# Changes to a nanobody designed against a bacterial 6-phospho-beta-glucosidase

Target sequence: MQALKIAVIGGGSSYTPELIEGIIVRYEQLPVTELALVDVESGREKVEIIAALTRRMLKHKGLEQVAVSVHFTLDEAIRGASFVLTQLRVGQAGGARRR

Starting nanobody (numbered sequentially, without an antibody scheme): QVQLQESGGGLVQAGGSLRLSCAASGNIFSINIVGWYRQAPGKERELVASIFSVGVTYYADSVKGRFTISRDNAKNTVYLQMNSLKPEDTAVYYCAATTGGIIRVKDFDKDAFDYWGQGTQVTVSS

Modelled complex:
């Protein structure tokens, strides 16, 4: 069918599995073909772990056809992508979170 | 709400450098992306560079290797260092920010940003 690539910014975040699960649950309405996980180079170990977890979650749901890719530049990740998902860092940044 | 204020624009000779600043105030904790756009007279506004809260950056092909976007979290300020400036870089430069978590890629260059500064003129003479 049509390609549907989603780039997930901050793919090594501990919140990424929750985002992925949400995508999987909506597969009938949003039949993703590729999940591109993007992070800074210093987050390589974490994003590779999350990529492996993502592939296992997809296998468990019978969605092994969904490609999982890992990127450290946005240009590669958004090439051919339909959506970019960002992740808010609660309690981070000098601006400090509010509730 | 978020307020953005640009500074650092001006007149510079080709080959020169300028550093633009974008100071953010208000409800800054919800900002996910800050971007720099530019618009030359008679042309559409174009995304030049952006920085995500996690530190991932984006650059338009026309400025790669010459421009660098960075952030100082202590000052809530995003910078655009512009080196090796060319006359075609002449434009009004706008700082923009979004709190959105989901962005259509087709809107990334044009309509993804909710908050805008007033713009700062950059003029590069030959």
């Amino acid at each position: 069918m049509q390609a549907l690539k989603i780039a997930v910014i901050g793919g090594g975040s501990s919140y990424t599995p929750e985002l992925i699960e949400g995508i999987i649950v909506r597969y009938e309405q949003l039949p993703v073909t590729e999940l591109a996980l993007v992070d800074v180079e210093s987050g390589r170990e974490k994003v590779e772990i999350i990529a492996a977890l993502t592939r296992r979650m997809l296998k468990h749901k019978g969605l092994e056809q969904v490609a999982v890719s890992v990127h450290f530049t946005l240009d590669e990740a958004i090439r051919g992508a339909s959506f970019v998902l960002t992740q808010l860092r609660v309690g981070q940044a000098g601006g400090a979170r509010r509730r | 709400q978020v307020q953005l204020q640009e500074s650092g624009g001006g007149l510079v000779q080709a080959g020169g450098s300028l550093r633009l600043s974008c100071a953010a105030s208000g409800n800054i904790f919800s900002i996910n992306i800050v971007g720099w756009y530019r618009q030359a007279p008679g042309k559409e506004r174009e995304l030049v560079a952006s920085i995500f809260s996690v530190g991932v950056t984006y650059y338009a092909d026309s400025v790669k290797g010459r421009f660098t976007i960075s952030r100082d979290n202590a000052k809530n300020t995003v910078y655009l260092q512009m080196n090796s400036l060319k006359p075609e870089d002449t434009a009004v430069y706008y700082c923009a920010a979004t709190t959105g978590g989901i962005i259509r890629v087709k809107d990334f260059d044009k309509d993804a940003f909710d908050y805008w500064g007033q713009g700062t003129q950059v003029t590069v003479s030959s």

All structures and all differences in binding described here were computed, and none was measured.

## Candidate 1: Trp29 and Arg59

Tryptophan in place of the binder's Phe29 (CDR1), with arginine in place of Tyr59 (CDR2), left the predicted interaction essentially unchanged. Phe29 had no steady contact, and the larger ring only grazed target Leu88 and Ala93. Arg59 lost the tyrosine's faint contact with target Asp75 despite their opposite charges, and binder Tyr58 left target Ile78. The starting design remained the incumbent.

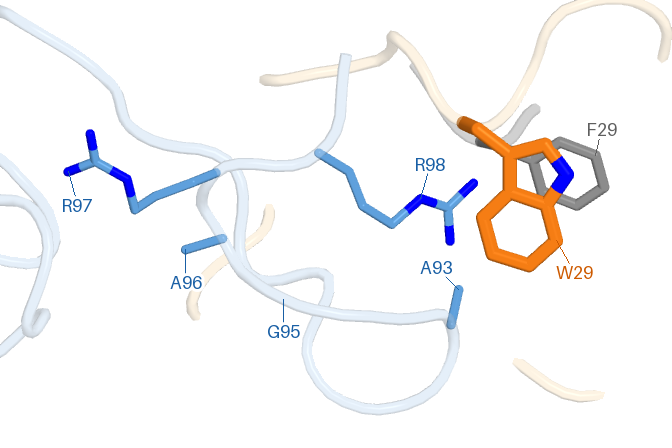
Tryptophan (orange) in place of binder Phe29 (gray), with target Ala93, Gly95, Ala96, Arg97 and Arg98 in blue. Throughout, dashed lines are the polar contacts of just the one model drawn; the description keeps to bonds found in a majority of the models.

## Candidate 2: Met32 and Gly111

The model indicated that methionine in place of the binder's Asn32 (CDR1), with glycine in place of Asp111 (CDR3), greatly strengthened the interface. Asn32 had hydrogen-bonded to target Thr86, whereas the flexible, nonpolar methionine lay against Thr86 and Leu88. Position 111 had no steady contact in either form.

Elsewhere, binder Val105 and Phe108 closed on target Ile78 as Tyr58 left it, binder Val56 left target Leu74, and binder Gly100 lost its backbone hydrogen bond to target Thr86. The gain could not be assigned to either change. Both were carried forward in the new incumbent.

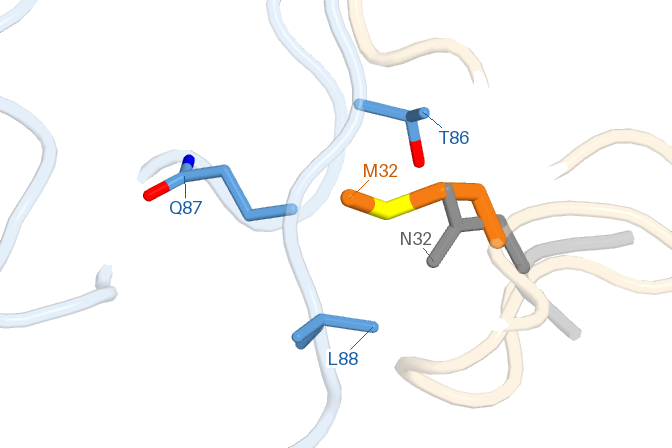
Methionine in place of binder Asn32, with target Thr86, Gln87 and Leu88.

## Candidate 3: Tyr109 and Arg110

Tyrosine in place of Asp109 and arginine in place of Lys110, both in the binder's CDR3, enhanced predicted binding. Neither original residue had a steady contact. Tyr109 brushed target Ile78, a nonpolar residue plausibly better matched by a ring than by a carboxylate, while Arg110 stayed clear. So small a contact explained little of the gain. This candidate became the incumbent.

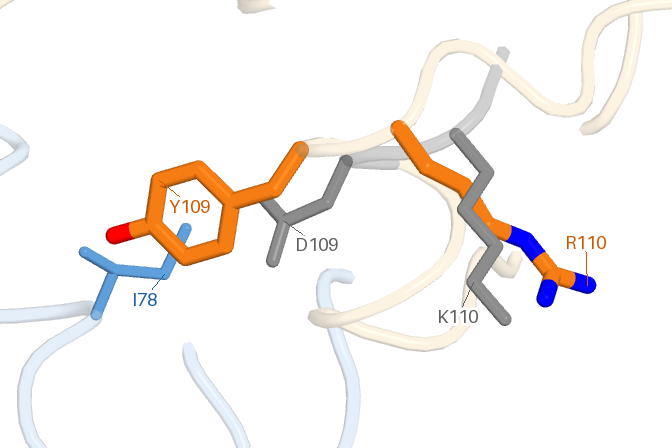
Tyrosine and arginine in place of binder Asp109 and Lys110, with target Ile78.

## Candidate 4: Trp29 and Val33

With tryptophan in place of Phe29 and valine in place of Ile33, both in the binder's CDR1, computed affinity held steady. Position 29 traded a glancing contact with target Val90 for one with Leu88, and the shorter valine lost the isoleucine's light touch on target Thr86. These marginal contacts appeared to matter little, and neither change was kept.

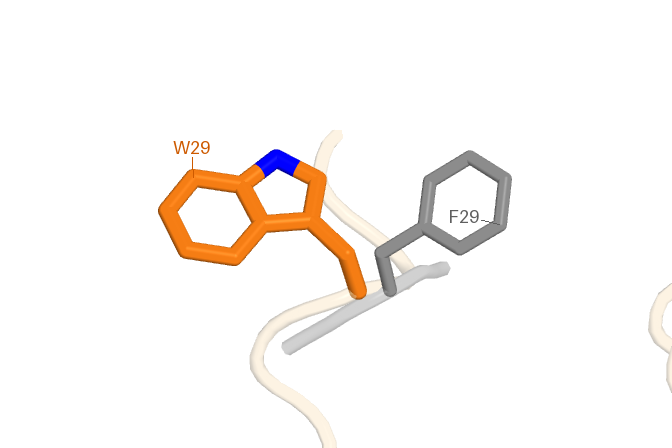
Tryptophan in place of binder Phe29, with no target residue close enough to be drawn.

## Candidate 5: His55 and Ser58

A binder with histidine in place of Gly55 and serine in place of Tyr58, both in CDR2, was expected to bind far less tightly than the incumbent. His55 rested on target Val40, which the glycine had only skimmed. Tyr58 had lain against target Leu74 and Asp75, and the serine still reached Leu74 and hydrogen-bonded to Asp75.

However, the pose shifted, parting binder Phe52 from target Thr86 and binder Val105 from target Ile78. Losing either the tyrosine's broad ring or the glycine's backbone freedom could have unseated the binder. The pair was rejected.

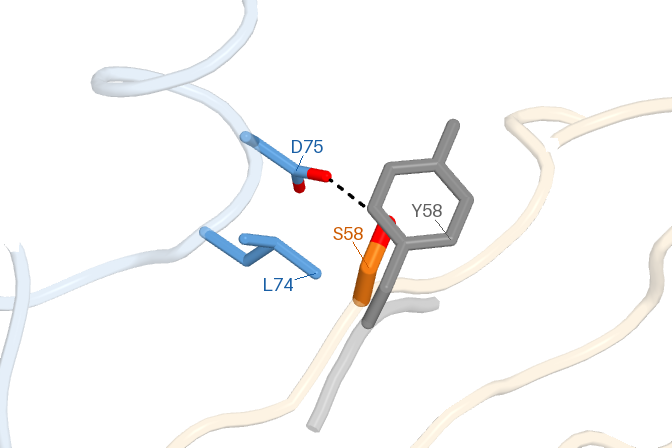
Serine in place of binder Tyr58, with target Leu74 and Asp75.

## Candidate 6: Asn54 and Tyr108

With asparagine in place of Val54 (CDR2) and tyrosine in place of Phe108 (CDR3), the modelled binder engaged the target less strongly than the incumbent did. Val54 had touched target Ile9 and Gly10, whereas the asparagine gave up Ile9 and hydrogen-bonded to Asp39. Tyr108 kept the phenylalanine's contacts with target Leu74 and Ile78, but brought a hydroxyl to a nonpolar patch, a possible cost. The incumbent stood.

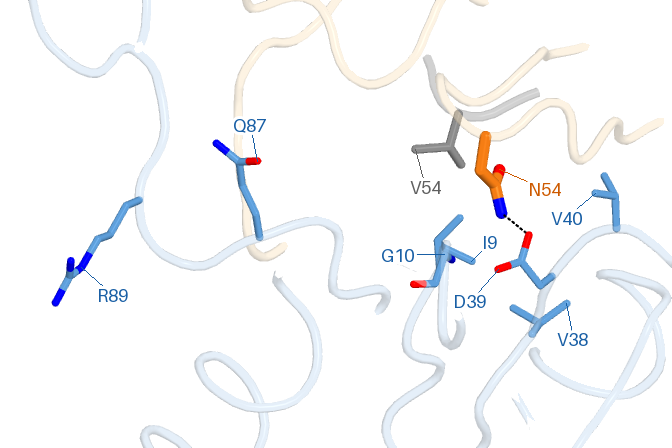
Asparagine in place of binder Val54, with target Ile9, Gly10, Val38, Asp39, Val40, Gln87 and Arg89.

## Candidate 7: Asn32 and Leu33

Asparagine in place of the binder's Met32, with leucine in place of Ile33, made little difference to the predicted interaction. The methionine had spanned target Thr86, Gln87 and Leu88, while the restored asparagine reached only Thr86. Leu33 had no steady contact, where the isoleucine had grazed Thr86. The methionine's wider reach thus seemed dispensable in this background. Neither change was adopted.

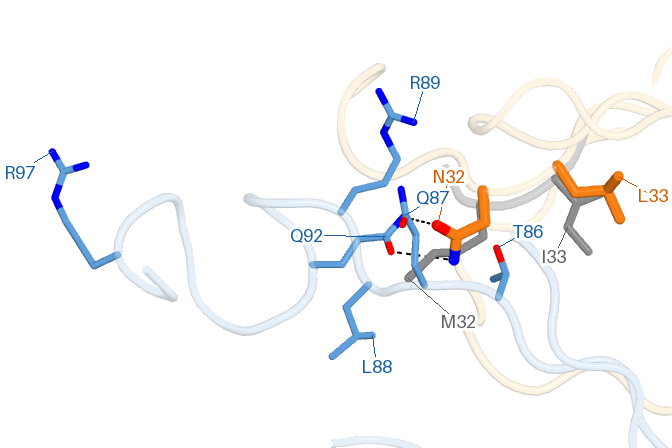
Asparagine and leucine in place of binder Met32 and Ile33, with target Thr86, Gln87, Leu88, Arg89, Gln92 and Arg97.

## Candidate 8: Asn32 and Asn54

In the model, asparagine in place of both Met32 and Val54 of the binder left the interface about as strong as before. Asn32 lost target Gln87 and Leu88 but lay against Thr86 and hydrogen-bonded to it. Asn54 replaced the valine's close fit on target Ile9 and Gly10 with loose contacts there and along Val38 to Val40.

Tolerance of Asn54 here pointed to Tyr108 as the likelier liability in candidate 6, although neither had been tested alone. The incumbent was retained.

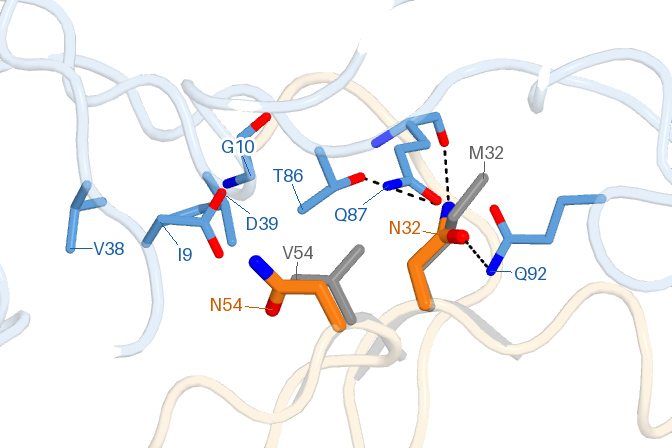
Asparagines in place of binder Met32 and Val54, with target Ile9, Gly10, Val38, Asp39, Thr86, Gln87 and Gln92.

## Candidate 9: Leu101 and Val108

Leucine in place of Gly101 and valine in place of Phe108, both in the binder's CDR3, diminished predicted binding. Leu101 preserved the glycine's backbone pairing with target Thr86 and added backbone hydrogen bonding to that residue. Val108, however, reached neither target Leu74 nor Ile78, both formerly covered by the phenyl ring. Binder Val105 also left Ile78, while Tyr58 moved onto it. Uncovering this hydrophobic patch was the likelier cause, and the pair was discarded.

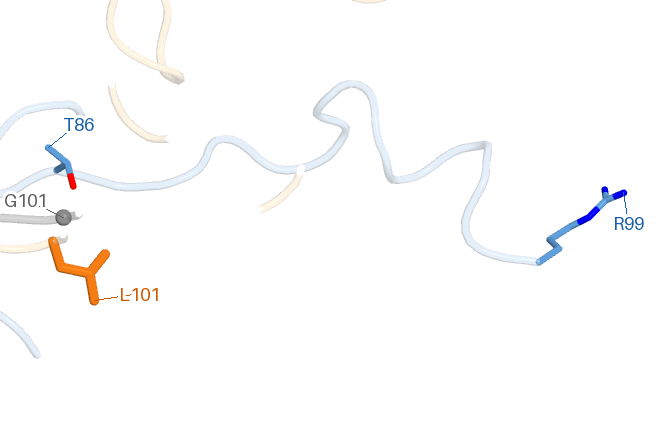
Leucine in place of binder Gly101, with target Thr86 and Arg99.

## Candidate 10: Asn53 and Ala101

For the binder with asparagine in place of Ser53 (CDR2) and alanine in place of Gly101, computed affinity was about level with the incumbent's. Ser53 had just reached target Gln87, whereas Asn53 lay against Arg89 and hydrogen-bonded to it. Ala101 bonded to target Thr86 through its backbone as the leucine had, suggesting that glycine was not essential there. The added polar contacts brought no net benefit, perhaps because they merely replaced bonds to water. Neither change was kept.

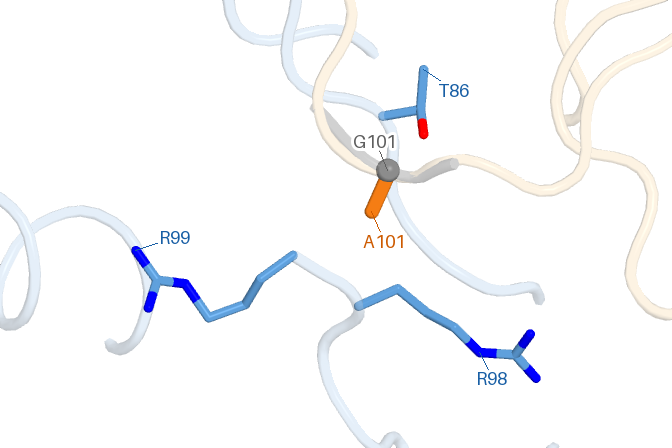
Alanine in place of binder Gly101, with target Thr86, Arg98 and Arg99.

## Candidate 11: Tyr29 and Thr105

A binder carrying tyrosine in place of Phe29 and threonine in place of Val105 (CDR3) was expected to bind about as tightly as the incumbent. Position 29 again exchanged a faint contact with target Val90 for one with Leu88. Val105 had nestled against target Ile78, Ala81, Ser82 and Phe83.

The similarly shaped threonine kept Ile78 and the backbone pairing with Ser82, and hydrogen-bonded to the target backbone from Ala81 to Phe83. Those bonds may have offset the lost nonpolar contact. The incumbent stayed.

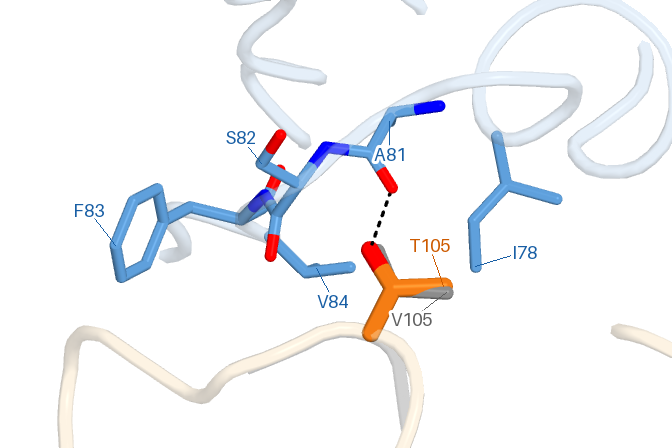
Threonine in place of binder Val105, with target Ile78, Ala81, Ser82, Phe83 and Val84.

## Candidate 12: Gln54 and Tyr105

With glutamine in place of Val54 and tyrosine in place of Val105, the modelled binder engaged the target far less strongly than the incumbent did. Gln54 kept target Ile9 and Gly10 and added a hydrogen bond to Thr86. Tyr105 retained the valine's contacts except for target Phe83.

Binder Phe108 also came off target Leu74, while Tyr58 gained Ile78. A ring at position 105 may have crowded a site that accepted valine and threonine, although the glutamine could have contributed. Both changes were rejected.

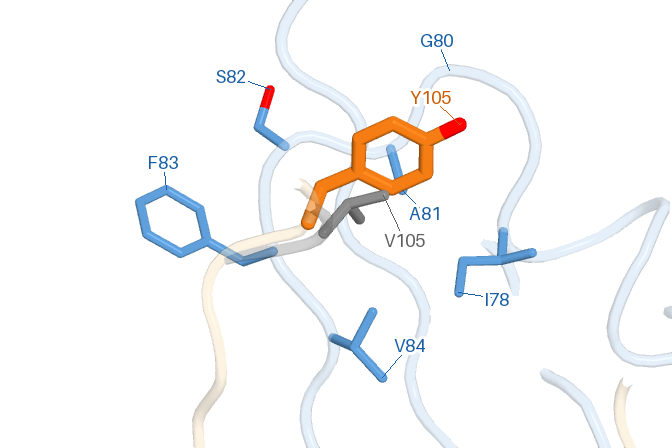
Tyrosine in place of binder Val105, with target Ile78, Gly80, Ala81, Ser82, Phe83 and Val84.

## Candidate 13: Trp59 and Val108

Tryptophan in place of the binder's Tyr59, with valine in place of Phe108, weakened the predicted interaction. Trp59 lost only a marginal contact with target Asp75, while Val108 again fell short of target Leu74 and Ile78. The same loss had accompanied the decline in candidate 9, supporting the inference that the phenyl ring mattered. The incumbent was unchanged.

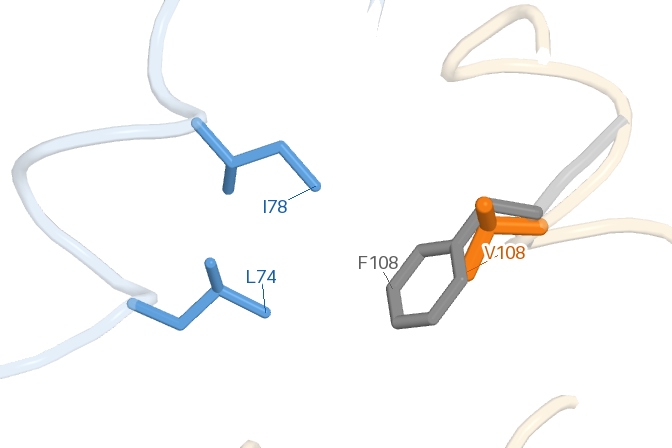
Valine in place of binder Phe108, with target Leu74 and Ile78.

## Candidate 14: Tyr52 and Asp101

According to the model, tyrosine in place of the binder's Phe52 (CDR2), with aspartate in place of Gly101, weakened the interface. Tyr52 met the same target residues as the phenylalanine: Ile9, Leu74, Val84 and Thr86. Asp101 kept the backbone pairing with target Thr86, and binder Tyr58 gained target Ile78.

The contacts did not explain the decline. Shielding a hydroxyl or a carboxylate from water might have been costly, but the two effects could not be separated. The pair was dropped.

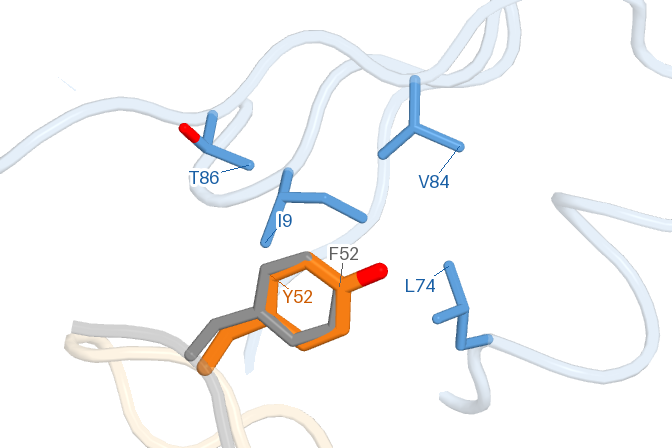
Tyrosine in place of binder Phe52, with target Ile9, Leu74, Val84 and Thr86.

## Candidate 15: Pro104 and Pro106

Proline in place of both Arg104 and Lys106, in the binder's CDR3, enhanced predicted binding. Pro104 rested on target Phe83 as the arginine had, and position 106 had no steady contact before or after. Binder Met32 moved from target Thr86 to Arg89, and binder Ile102 left target Leu85.

Proline restricts the backbone, so the pair may have held the intervening Val105 in position against target Ser82. Removing positive charge was another possible explanation. Both prolines were carried into the new incumbent.

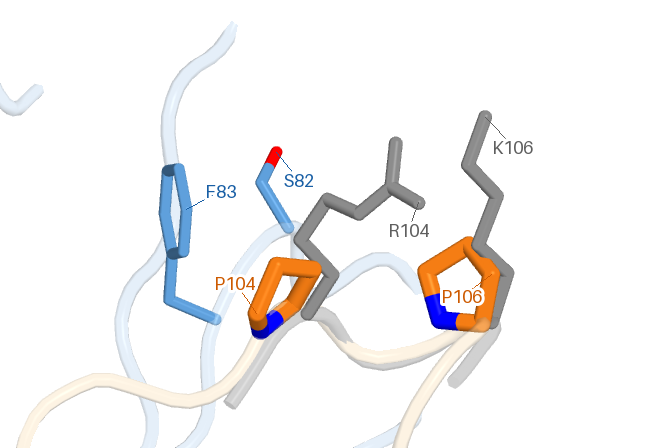
Prolines in place of binder Arg104 and Lys106, with target Ser82 and Phe83.

## Candidate 16: Ile52 and Phe103

With isoleucine in place of the binder's Phe52 and phenylalanine in place of Ile103 (CDR3), computed affinity declined sharply. Ile52 kept target Ile9 but lost Leu74, Val84 and Thr86. Phe103 maintained the backbone pairing with target Val84 and added side-chain contact with it.

Binder Val56 slid off target Ile9 toward Val40 and Thr73, binder Val105 lost target Ile78, and binder Met32 returned from target Arg89 to Thr86. The isoleucine probably could not fill the ring's space, although the added bulk at 103 may also have disturbed the fit. Neither change was kept.

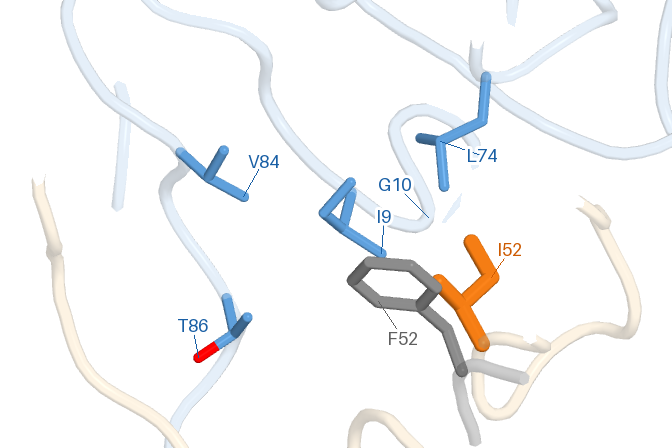
Isoleucine in place of binder Phe52, with target Ile9, Gly10, Leu74, Val84 and Thr86.

## Candidate 17: Glu29 and Ile104

A binder with glutamate in place of Phe29 and isoleucine in place of Pro104 was expected to bind less tightly than the incumbent. Phe29 had grazed target Arg89 and Ala93, and the glutamate grazed Arg89 and Gln92 without forming a salt bridge. Ile104 still lay on target Phe83, but binder Ile102 shifted from Phe83 to Leu85, and binder Met32 regained target Thr86. Lost proline rigidity would fit this result, as would a cost from the glutamate. The pair was rejected.

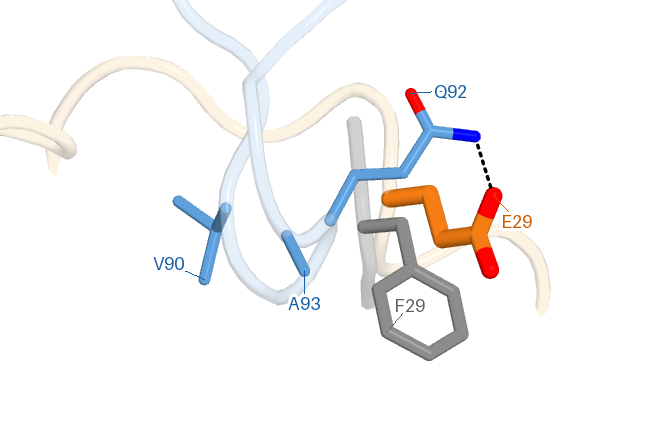
Glutamate in place of binder Phe29, with target Val90, Gln92 and Ala93.

## The final design

Candidate 15 was the best design overall, with a confidently modelled interface and far stronger predicted binding than the start. It carried Met32, Pro104, Pro106, Tyr109, Arg110 and Gly111.

Final sequence: QVQLQESGGGLVQAGGSLRLSCAASGNIFSIMIVGWYRQAPGKERELVASIFSVGVTYYADSVKGRFTISRDNAKNTVYLQMNSLKPEDTAVYYCAATTGGIIPVPDFYRGAFDYWGQGTQVTVSS

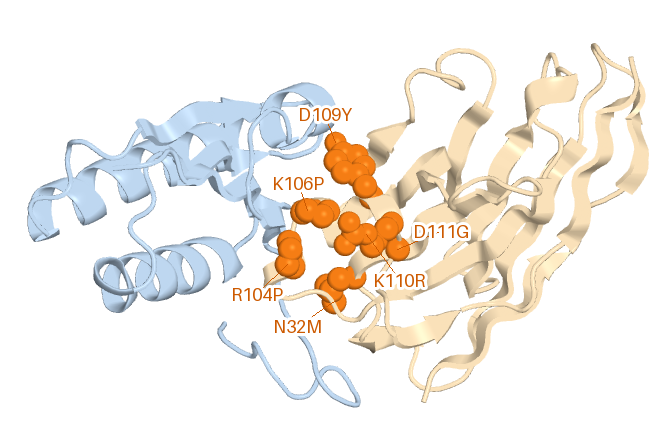
The final complex, with the target pale blue, the binder pale orange and side chains that differ from the start as orange spheres.

## What the predictions favored

The predictions favored a binder that covered the target's hydrophobic surface and paired with its backbone. Binder Phe52 spanned target Ile9, Leu74, Val84 and Thr86, and binder Phe108 covered target Leu74 and Ile78. Phenylalanine appeared best at both positions, since every candidate with a smaller side chain or an added hydroxyl there fared worse, though always alongside another change.

In CDR3, binder residues 101, 103 and 105 paired through their backbones with target Thr86, Val84 and Ser82, respectively. Glycine or alanine served at 101, isoleucine was retained at 103, and compact valine or threonine suited 105. The flanking prolines were favored as a pair, with binder Pro104 joining Ile102 on target Phe83.

Around this core, binder Val54 and Val56 covered target Ile9, Gly10, Val38 and Asp39, binder Tyr58 lay on target Leu74 and Asp75, and framework Lys64 formed a salt bridge with that aspartate. Binder positions 32 and 33 were more forgiving, as was 29 among aromatic residues. Each favorable pair also removed a charged CDR3 residue that had no steady contact, so positions away from the interface deserved attention.

Beyond replacing either central phenylalanine, the predictions argued against a bulky ring at 105, against combining His55 with Ser58, and against giving up hydrophobic fit for extra hydrogen bonds.